User: Which surface does this nanobody cover on its target, septation protein SpoVG from an unclassified Candidatus Omnitrophota bacterium?

Target, possibly one domain of the protein: MIEVVRLFKCEGEGNIKAYADVQVAGEVIIKGLRVIAGESGLFVGMPANKSKKDGKYYDIVIFQGDSKKILEDAVLTAYKAE

Starting nanobody: QVQLQESGGGLVQAGSSLRLACAATGSIGTINYMGWYRQAPGKQRGMVAIIGAYGSTYYADSVKGRFTISRDNAKNTVYLQMNSLKPEDTATYYCHATTLTVRGGRVKYYNYWGQGTQVTVSS

Predicted starting complex, target first:
């Protein structure tokens, strides 16, 4: 089960609207998810590292299958509740 | 407090369909997940299907392709369309909902359960 444990809304004009931390299976906390305003609405960005080789961001956490949709649903629900 | 009221259970023959509904009422706040769990005599309560506020769904393997969960957020109601029912689907079906609050950046979850509705599938 995926639960949001913290959500902090960002003030300002940037596309990142909030940061969130989630707990997975009651055991693992993944920090630094982002609620991002995109062209088609809000979506959730995964924690990522910037590569020194090419300057691109690569996710360091991957949720597979239906778990990704469940994660996004949980984070966006918490974002709208505040 | 959230109250959950199930409806739509009953006795049907194998191969038939049923549609369960669960309405949430009370001091609802923000409902996150709604769904259905079931428990047969002598077994543990198990997840059947859940649906999030934005329409994400998750199903137990034993019901995939036969059951469909849907949600009407305006009515705070979740539905379970159960097709191709088998005797093995016989159980008490419980509605479940989670709500959440966000305060000072901290998120807190609350769980609510219905009283259950009996589904009996005869061969």
């Amino acid at each position: 089960m995926i639960e949001v444990v913290r959500l902090f809304k960002c003030e300002g004009e940037g596309n990142i609207k909030a940061y969130a931390d989630v707990q997975v299976a009651g055991e693992v906390i993944i920090k630094g998810l982002r609620v991002i305003a995109g062209e088609s609405g809000l979506f959730v960005g995964m924690p990522a590292n910037k590569s020194k080789k090419d300057g691109k961001y690569y996710d360091i956490v991957i949720f597979q299958g239906d778990s990704k949709k469940i994660l996004e649903d949980a984070v966006l629900t918490a974002y709208k509740a505040e | 407090q959230v109250q959950l009221q199930e409806s739509g259970g009953g006795l049907v023959q194998a191969g038939s369909s049923l549609r369960l509904a669960c309405a949430a009422t009370g001091s609802i706040g923000t409902i996150n997940y709604m769904g259905w769990y079931r428990q047969a005599p002598g077994k543990q309560r198990g997840m059947v299907a859940i649906i999030g506020a934005y329409g994400s769904t998750y199903y137990a393997d034993s019901v995939k392709g036969r059951f469909t969960i849907s949600r009407d957020n305006a009515k705070n109601t979740v539905y379970l369309q159960m097709n191709s029912l088998k005797p093995e689907d016989t159980a008490t079906y419980y509605c479940h909902a989670t709500t959440l609050t966000v305060r000072g950046g901290r998120v807190k979850y609350y769980n609510y359960w219905g009283q259950g509705t009996q589904v009996t599938v005869s061969s």

Advisor: It covers a helix, from target Asp66 to Ala81, and a strand, from Glu3 to Phe8. The binder's CDR1 and CDR2 loops lie against the helix, where the backbone of binder residues 53 to 56 hydrogen bonds to target Asp73. CDR3 runs along the strand and reaches the helix's end. Numbering is sequential along each chain, not an antibody scheme.

All structures and binding outcomes here are computed predictions rather than measurements. Each mutant is compared with the reference, the best design so far, initially the starting nanobody.

User: What do T30M, G52K, G105F and R106Q do together?

Advisor: This mutant is a far poorer predicted binder. In the reference, binder Thr30 rests on target Ala81 and binder Gly105 pairs its backbone with target Leu7, while the other edited residues only graze the target. The mutant cannot be placed reliably. Replacing glycines may cause crowding, but no single edit can be blamed.

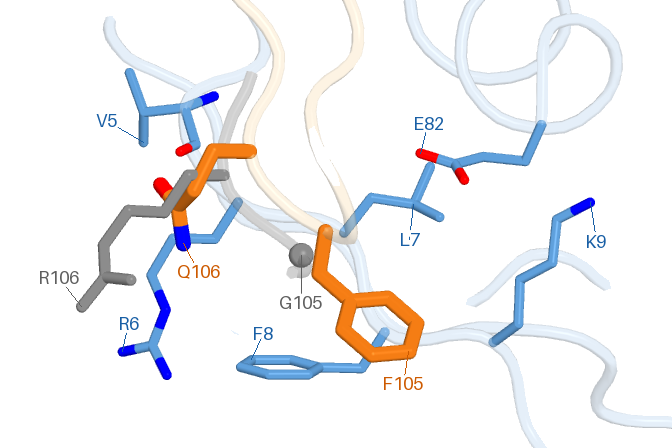
G105F and R106Q near target Val5 to Lys9 and Glu82, with old side chains gray, new ones orange and target residues blue. These views use one predicted model apiece and draw its polar contacts as dashes; the text counts only contacts that most of the models share.

User: What about V107F?

Advisor: Predicted binding is essentially unchanged, so the reference stays. Binder Val107 lies along target Val4 to Arg6, with a backbone hydrogen bond to Val5. Phenylalanine reaches target Leu7, Ala78 and Glu82, but the backbone bonds to Val5 and Leu7 disappear. Wider packing may offset lost strand pairing.

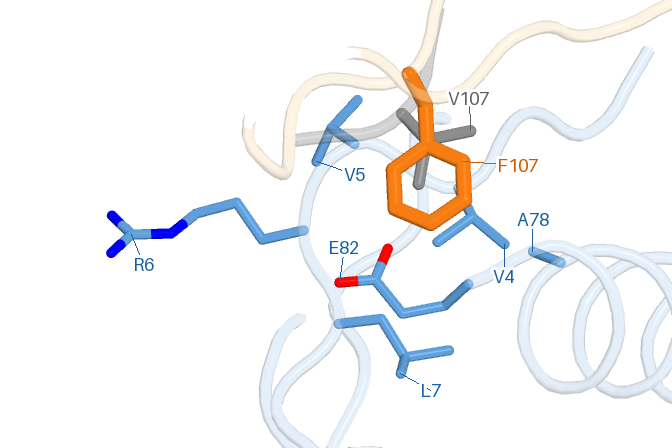
V107F beside target Val4 to Leu7, Ala78 and Glu82.

User: And Y58G with L100I?

Advisor: The pair is level with the reference by the score and is not kept. Binder Tyr58 only brushes target Asp66, so glycine apparently forfeits little. Binder Ile100 meets target Ala78 as leucine does.

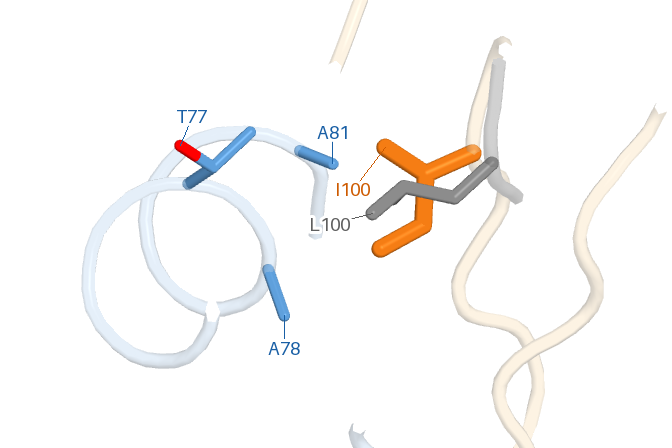
L100I near target Thr77, Ala78 and Ala81.

User: How does S56N fare?

Advisor: S56N is predicted to destabilize the complex severely. Binder Ser56 nestles against target Lys69, Ile70 and Asp73, bonding to Asp73 through both backbone and hydroxyl. The mutant has no trustworthy modelled position, but the longer amide probably cannot fit where the small hydroxyl does.

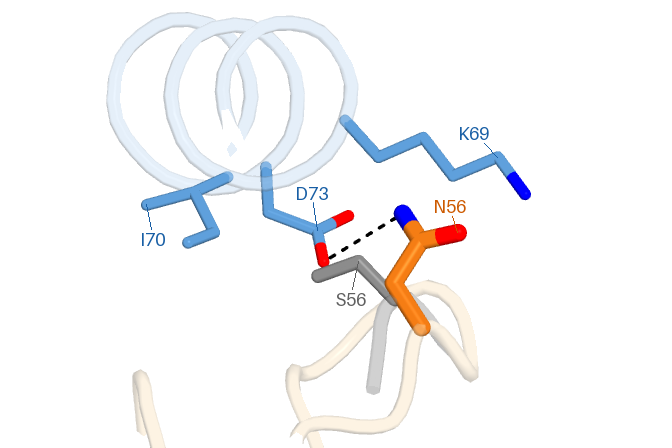
S56N with target Lys69, Ile70 and Asp73.

User: What happens with A53S and R106I?

Advisor: The mutant is about as likely to bind, by the model, and is set aside. Binder Ser53 keeps the backbone bond to target Asp73 and adds a hydrogen bond to Thr77, perhaps merely replacing one to water. Binder Ile106, like arginine, only skims target Val5.

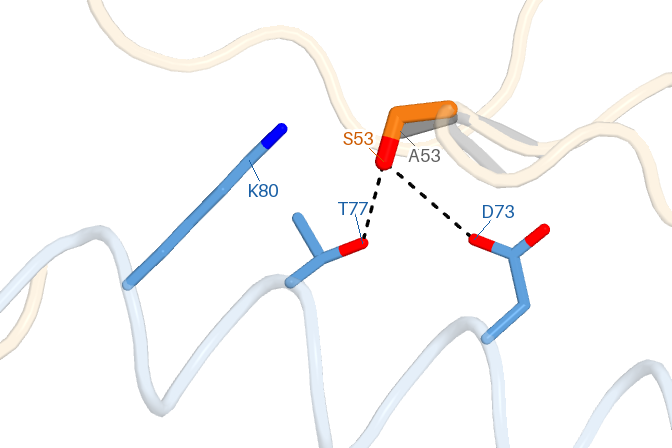
A53S beside target Asp73, Thr77 and Lys80.

User: And A53G with Y109V?

Advisor: Predicted stability holds about steady, and neither edit is kept. Binder Gly53 still bonds to target Asp73. Binder Val109 loses tyrosine's packing against target Glu3 and Val4 and its bond to the Val4 backbone. Binder Tyr33 also switches its hydrogen bond from target Ile70 to Ile2. Tyrosine at 109 thus seems dispensable here.

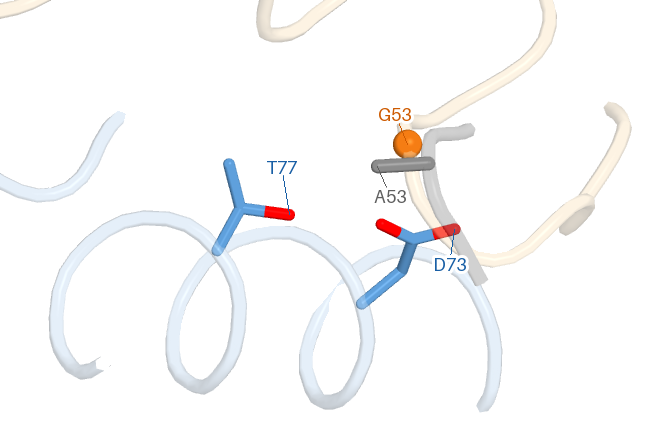
A53G next to target Asp73 and Thr77.

User: What do V102T and V107L do?

Advisor: This mutant is predicted to bind more weakly. In the reference, binder Val102 contacts target Ala78 and Glu82, and binder Val107 lines the strand. The mutant's placement is uncertain. Threonine adds polarity and leucine favors strands less than valine, so either could contribute.

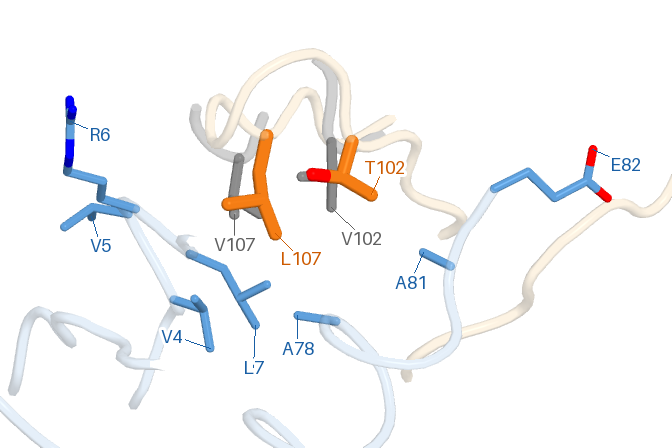
V107L and V102T among target Val4 to Leu7, Ala78, Ala81 and Glu82.

User: How about N32Y with Y33V?

Advisor: It is a comparable predicted binder, leaving the reference in place. Binder Tyr32 keeps asparagine's contact with target Thr77, adds Ala74 and bonds to the Ile2 backbone. Binder Val33 loses tyrosine's hold on target Met1 and Ile70. Gain and loss may cancel.

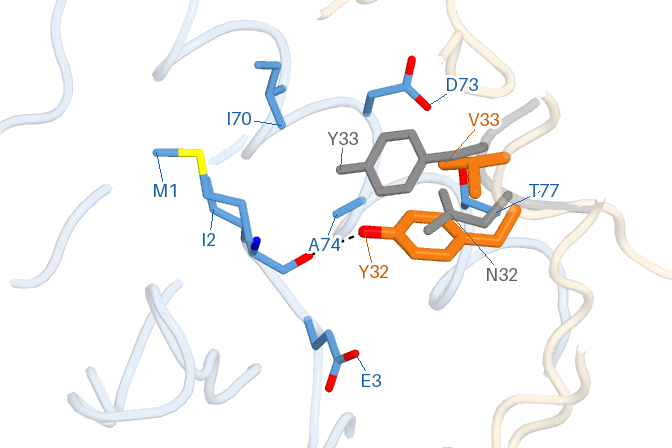
N32Y and Y33V with target Met1 to Glu3, Ile70, Asp73, Ala74 and Thr77.

User: What about Y54F, G104V, G105L and Y109R?

Advisor: The combination is inferior by the score. Binder Phe54 keeps tyrosine's helix contacts and adds target Lys80, binder Leu105 gains target Phe8, and binder Arg109 forms a salt bridge with target Glu3. Binder Val104 makes no lasting contact, and binder Val102 loses target Ala78. These mixed changes do not clearly explain the decline.

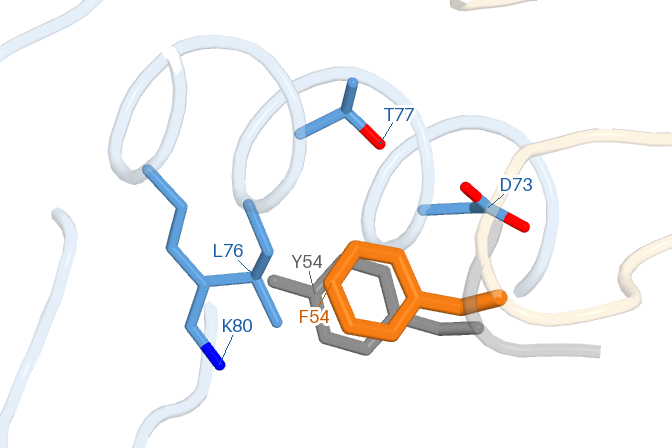
Y54F against target Asp73, Leu76, Thr77 and Lys80.

User: And G52K with G105D?

Advisor: This mutant is much less likely to bind, by the model, and finds no dependable position. Binder Gly52 sits near target Asp73, so lysine might offer a salt bridge, yet may lack room. Both mutants containing G52K fall sharply, but both also alter the strand-pairing binder Gly105, leaving the cause unresolved.

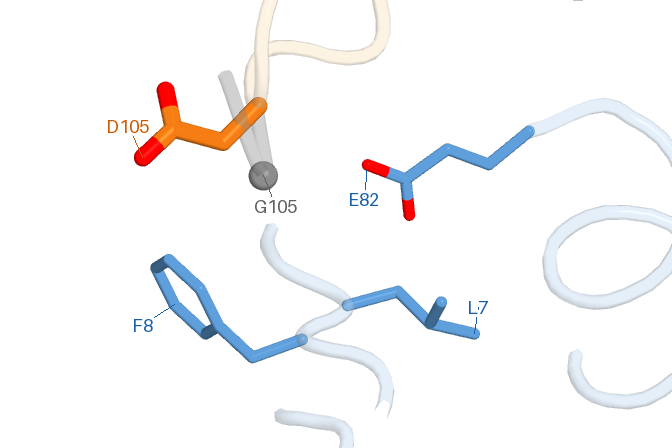
G105D, laid onto the earlier design's pose, near target Leu7, Phe8 and Glu82.

User: What does A53I do alone?

Advisor: A53I gives a poorer predicted binder. Binder Ile53 retains alanine's backbone bond to target Asp73 and gains nothing. The contacts leave the drop unexplained, though branching close to the backbone may suit this loop badly.

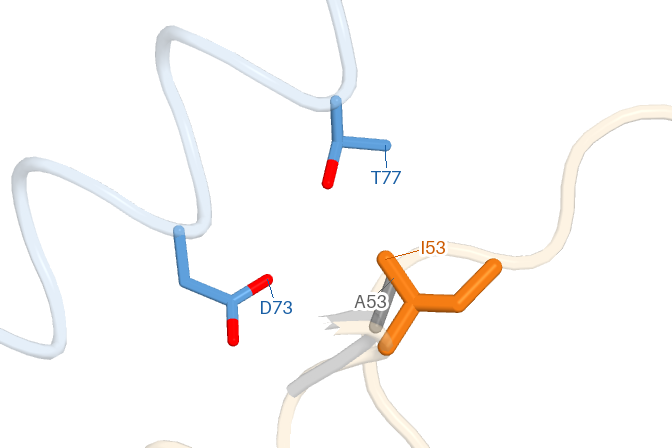
A53I beside target Asp73 and Thr77.

User: And T57V?

Advisor: It makes no clear difference to predicted binding and is not adopted. Binder Thr57 grazes target Asp66, and valine grazes Asp66 and Ile70. The position seems too peripheral for its hydroxyl to matter.

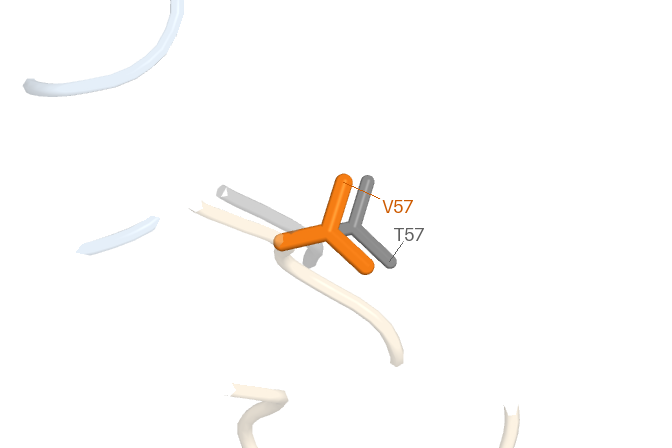
T57V, with no target residue close enough to draw.

User: How does R106S compare?

Advisor: It roughly ties by the score, so the reference stands. Binder Arg106 has only glancing contact with target Val5, as serine does with Val5 and Arg6. Neither length nor charge appears important here.

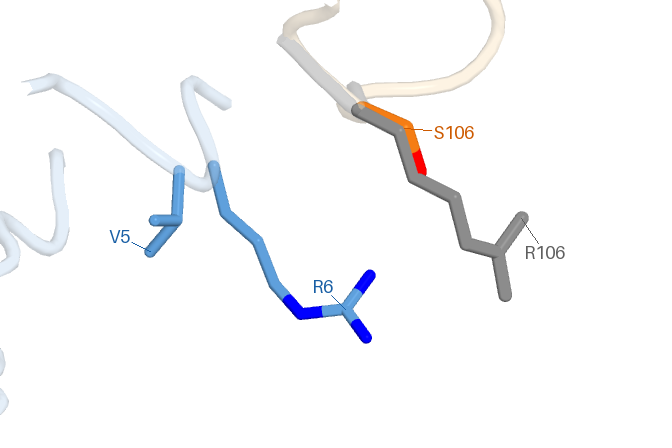
R106S near target Val5 and Arg6.

User: What about S56R with L100I?

Advisor: The mutant is predicted to bind far more weakly, and its contacts cannot be assigned with confidence. L100I is tolerated alongside Y58G, so suspicion falls on losing binder Ser56. Arginine complements target Asp73 in charge but is probably too large for this site.

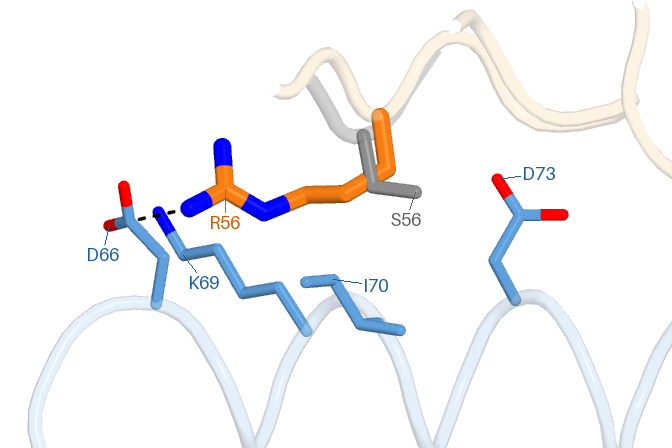
S56R with target Asp66, Lys69, Ile70 and Asp73.

User: What does A53Y do?

Advisor: A53Y is predicted to stabilize the complex, and this mutant becomes the reference. Binder Tyr53 keeps the backbone bond to target Asp73 and now lies against Thr77 and Lys80, although binder Tyr33 loosens from target Ile70. The flat ring plausibly covers threonine's methyl group and lysine's hydrocarbon stem, packing that alanine, glycine, serine and isoleucine do not provide.

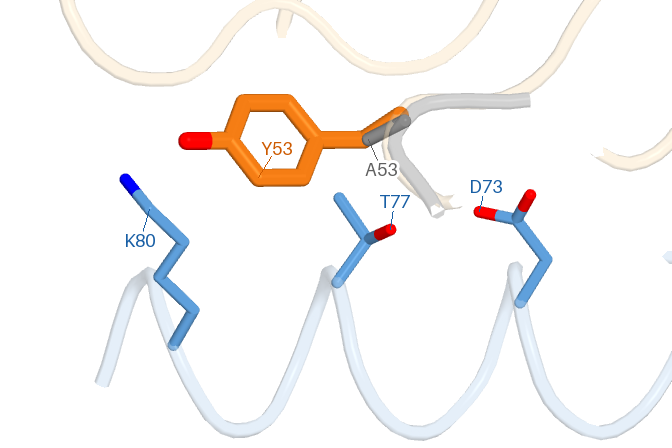
A53Y beside target Asp73, Thr77 and Lys80.

User: And T30Y?

Advisor: Against the new reference, T30Y is inferior by the score. Binder Thr30 contacts target Ala81, while tyrosine also reaches Thr77 and Lys80. Binder Tyr53 already uses that patch, so the rings may compete. Threonine stays.

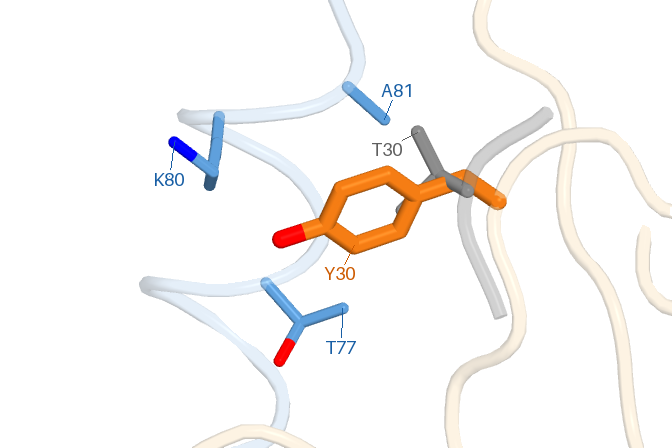
T30Y near target Thr77, Lys80 and Ala81.

User: How do Y33F and L100V fare?

Advisor: This mutant is predicted to bind more tightly, and both edits join A53Y in the reference. Binder Tyr33 has only faint contacts beforehand, whereas Phe33 settles onto target Ile70, Asp73 and Ala74. Binder Val100 gives up leucine's packing with target Ala78 and skims Thr77 and Ala81. Dropping the hydroxyl may let the ring sit better on a largely nonpolar patch, but neither edit is tested alone.

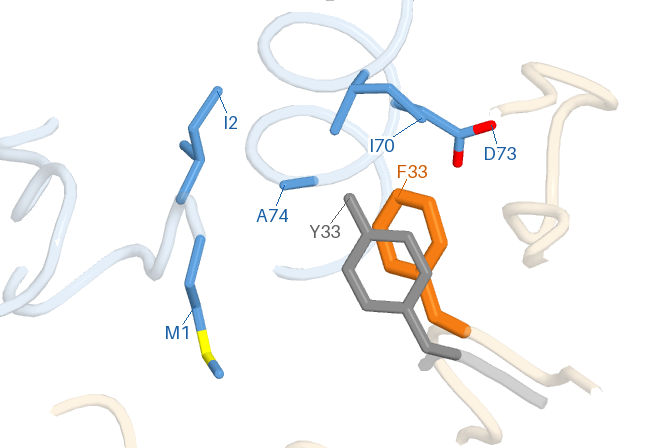
Y33F among target Met1, Ile2, Ile70, Asp73 and Ala74.

User: What about N32Q, M34F, Y58R and Y109L?

Advisor: Together they make a better predicted binder, which becomes the reference. Binder Gln32, longer than asparagine, keeps target Thr77 and reaches Ala74, touching it and bonding to its backbone. Binder Arg58 hydrogen bonds to target Ser67, where tyrosine only brushes the helix. Binder Leu109 stays against target Glu3 but loses the bond to Val4, and binder Phe33 slips off target Asp73. Binder residue 34 has no steady target contact either way. The added hydrogen bonds may help, though credit belongs to the group.

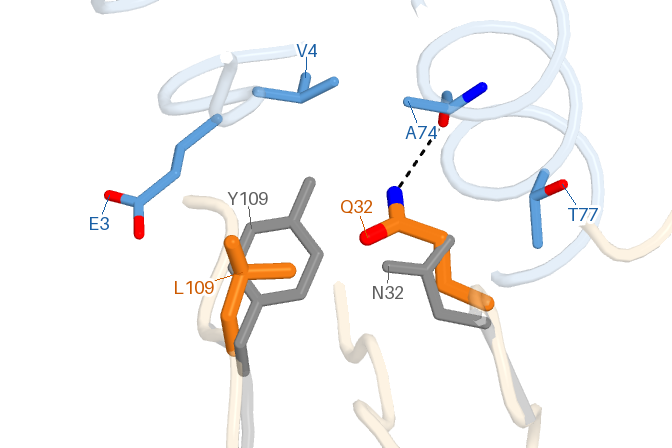
N32Q and Y109L with target Glu3, Val4, Ala74 and Thr77.

User: Which design is best overall?

Advisor: The current reference, carrying N32Q, Y33F, M34F, A53Y, Y58R, L100V and Y109L, is predicted to bind far more tightly than the start, with a confidently modelled interface.

Its sequence: QVQLQESGGGLVQAGSSLRLACAATGSIGTIQFFGWYRQAPGKQRGMVAIIGYYGSTRYADSVKGRFTISRDNAKNTVYLQMNSLKPEDTATYYCHATTVTVRGGRVKLYNYWGQGTQVTVSS

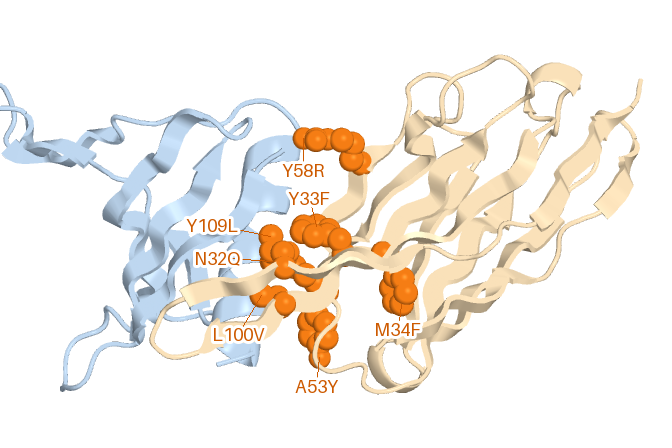
The whole final complex, target pale blue and binder pale orange, with side chains that differ from the start as orange spheres.

User: What does this target want from a binder?

Advisor: The predictions favor a CDR2 whose backbone at positions 53 to 56 grips target Asp73, with a small serine at 56. Around that anchor, they favor aromatic rings on the helix: binder Tyr53 on target Thr77 and Lys80, binder Tyr54 on target Leu76 and Thr77, and binder Phe33 on target Ile70 and Ala74. Long polar side chains at binder 32 and 58 supply hydrogen bonds. Of the retained edits, only A53Y shows its benefit in isolation.

In CDR3, the favored design pairs the backbones of binder Gly105 and Val107 with the target strand and sets compact valines at binder 100 and 102 against target Ala78. Binder positions 57 and 106 appear tolerant.

The predictions argue against larger residues at binder 56, isoleucine at 53, tyrosine at 30 alongside Tyr53, V102T combined with V107L, and replacing glycines 52 and 105 together. Extra contacts or complementary charges alone do not ensure tighter predicted binding.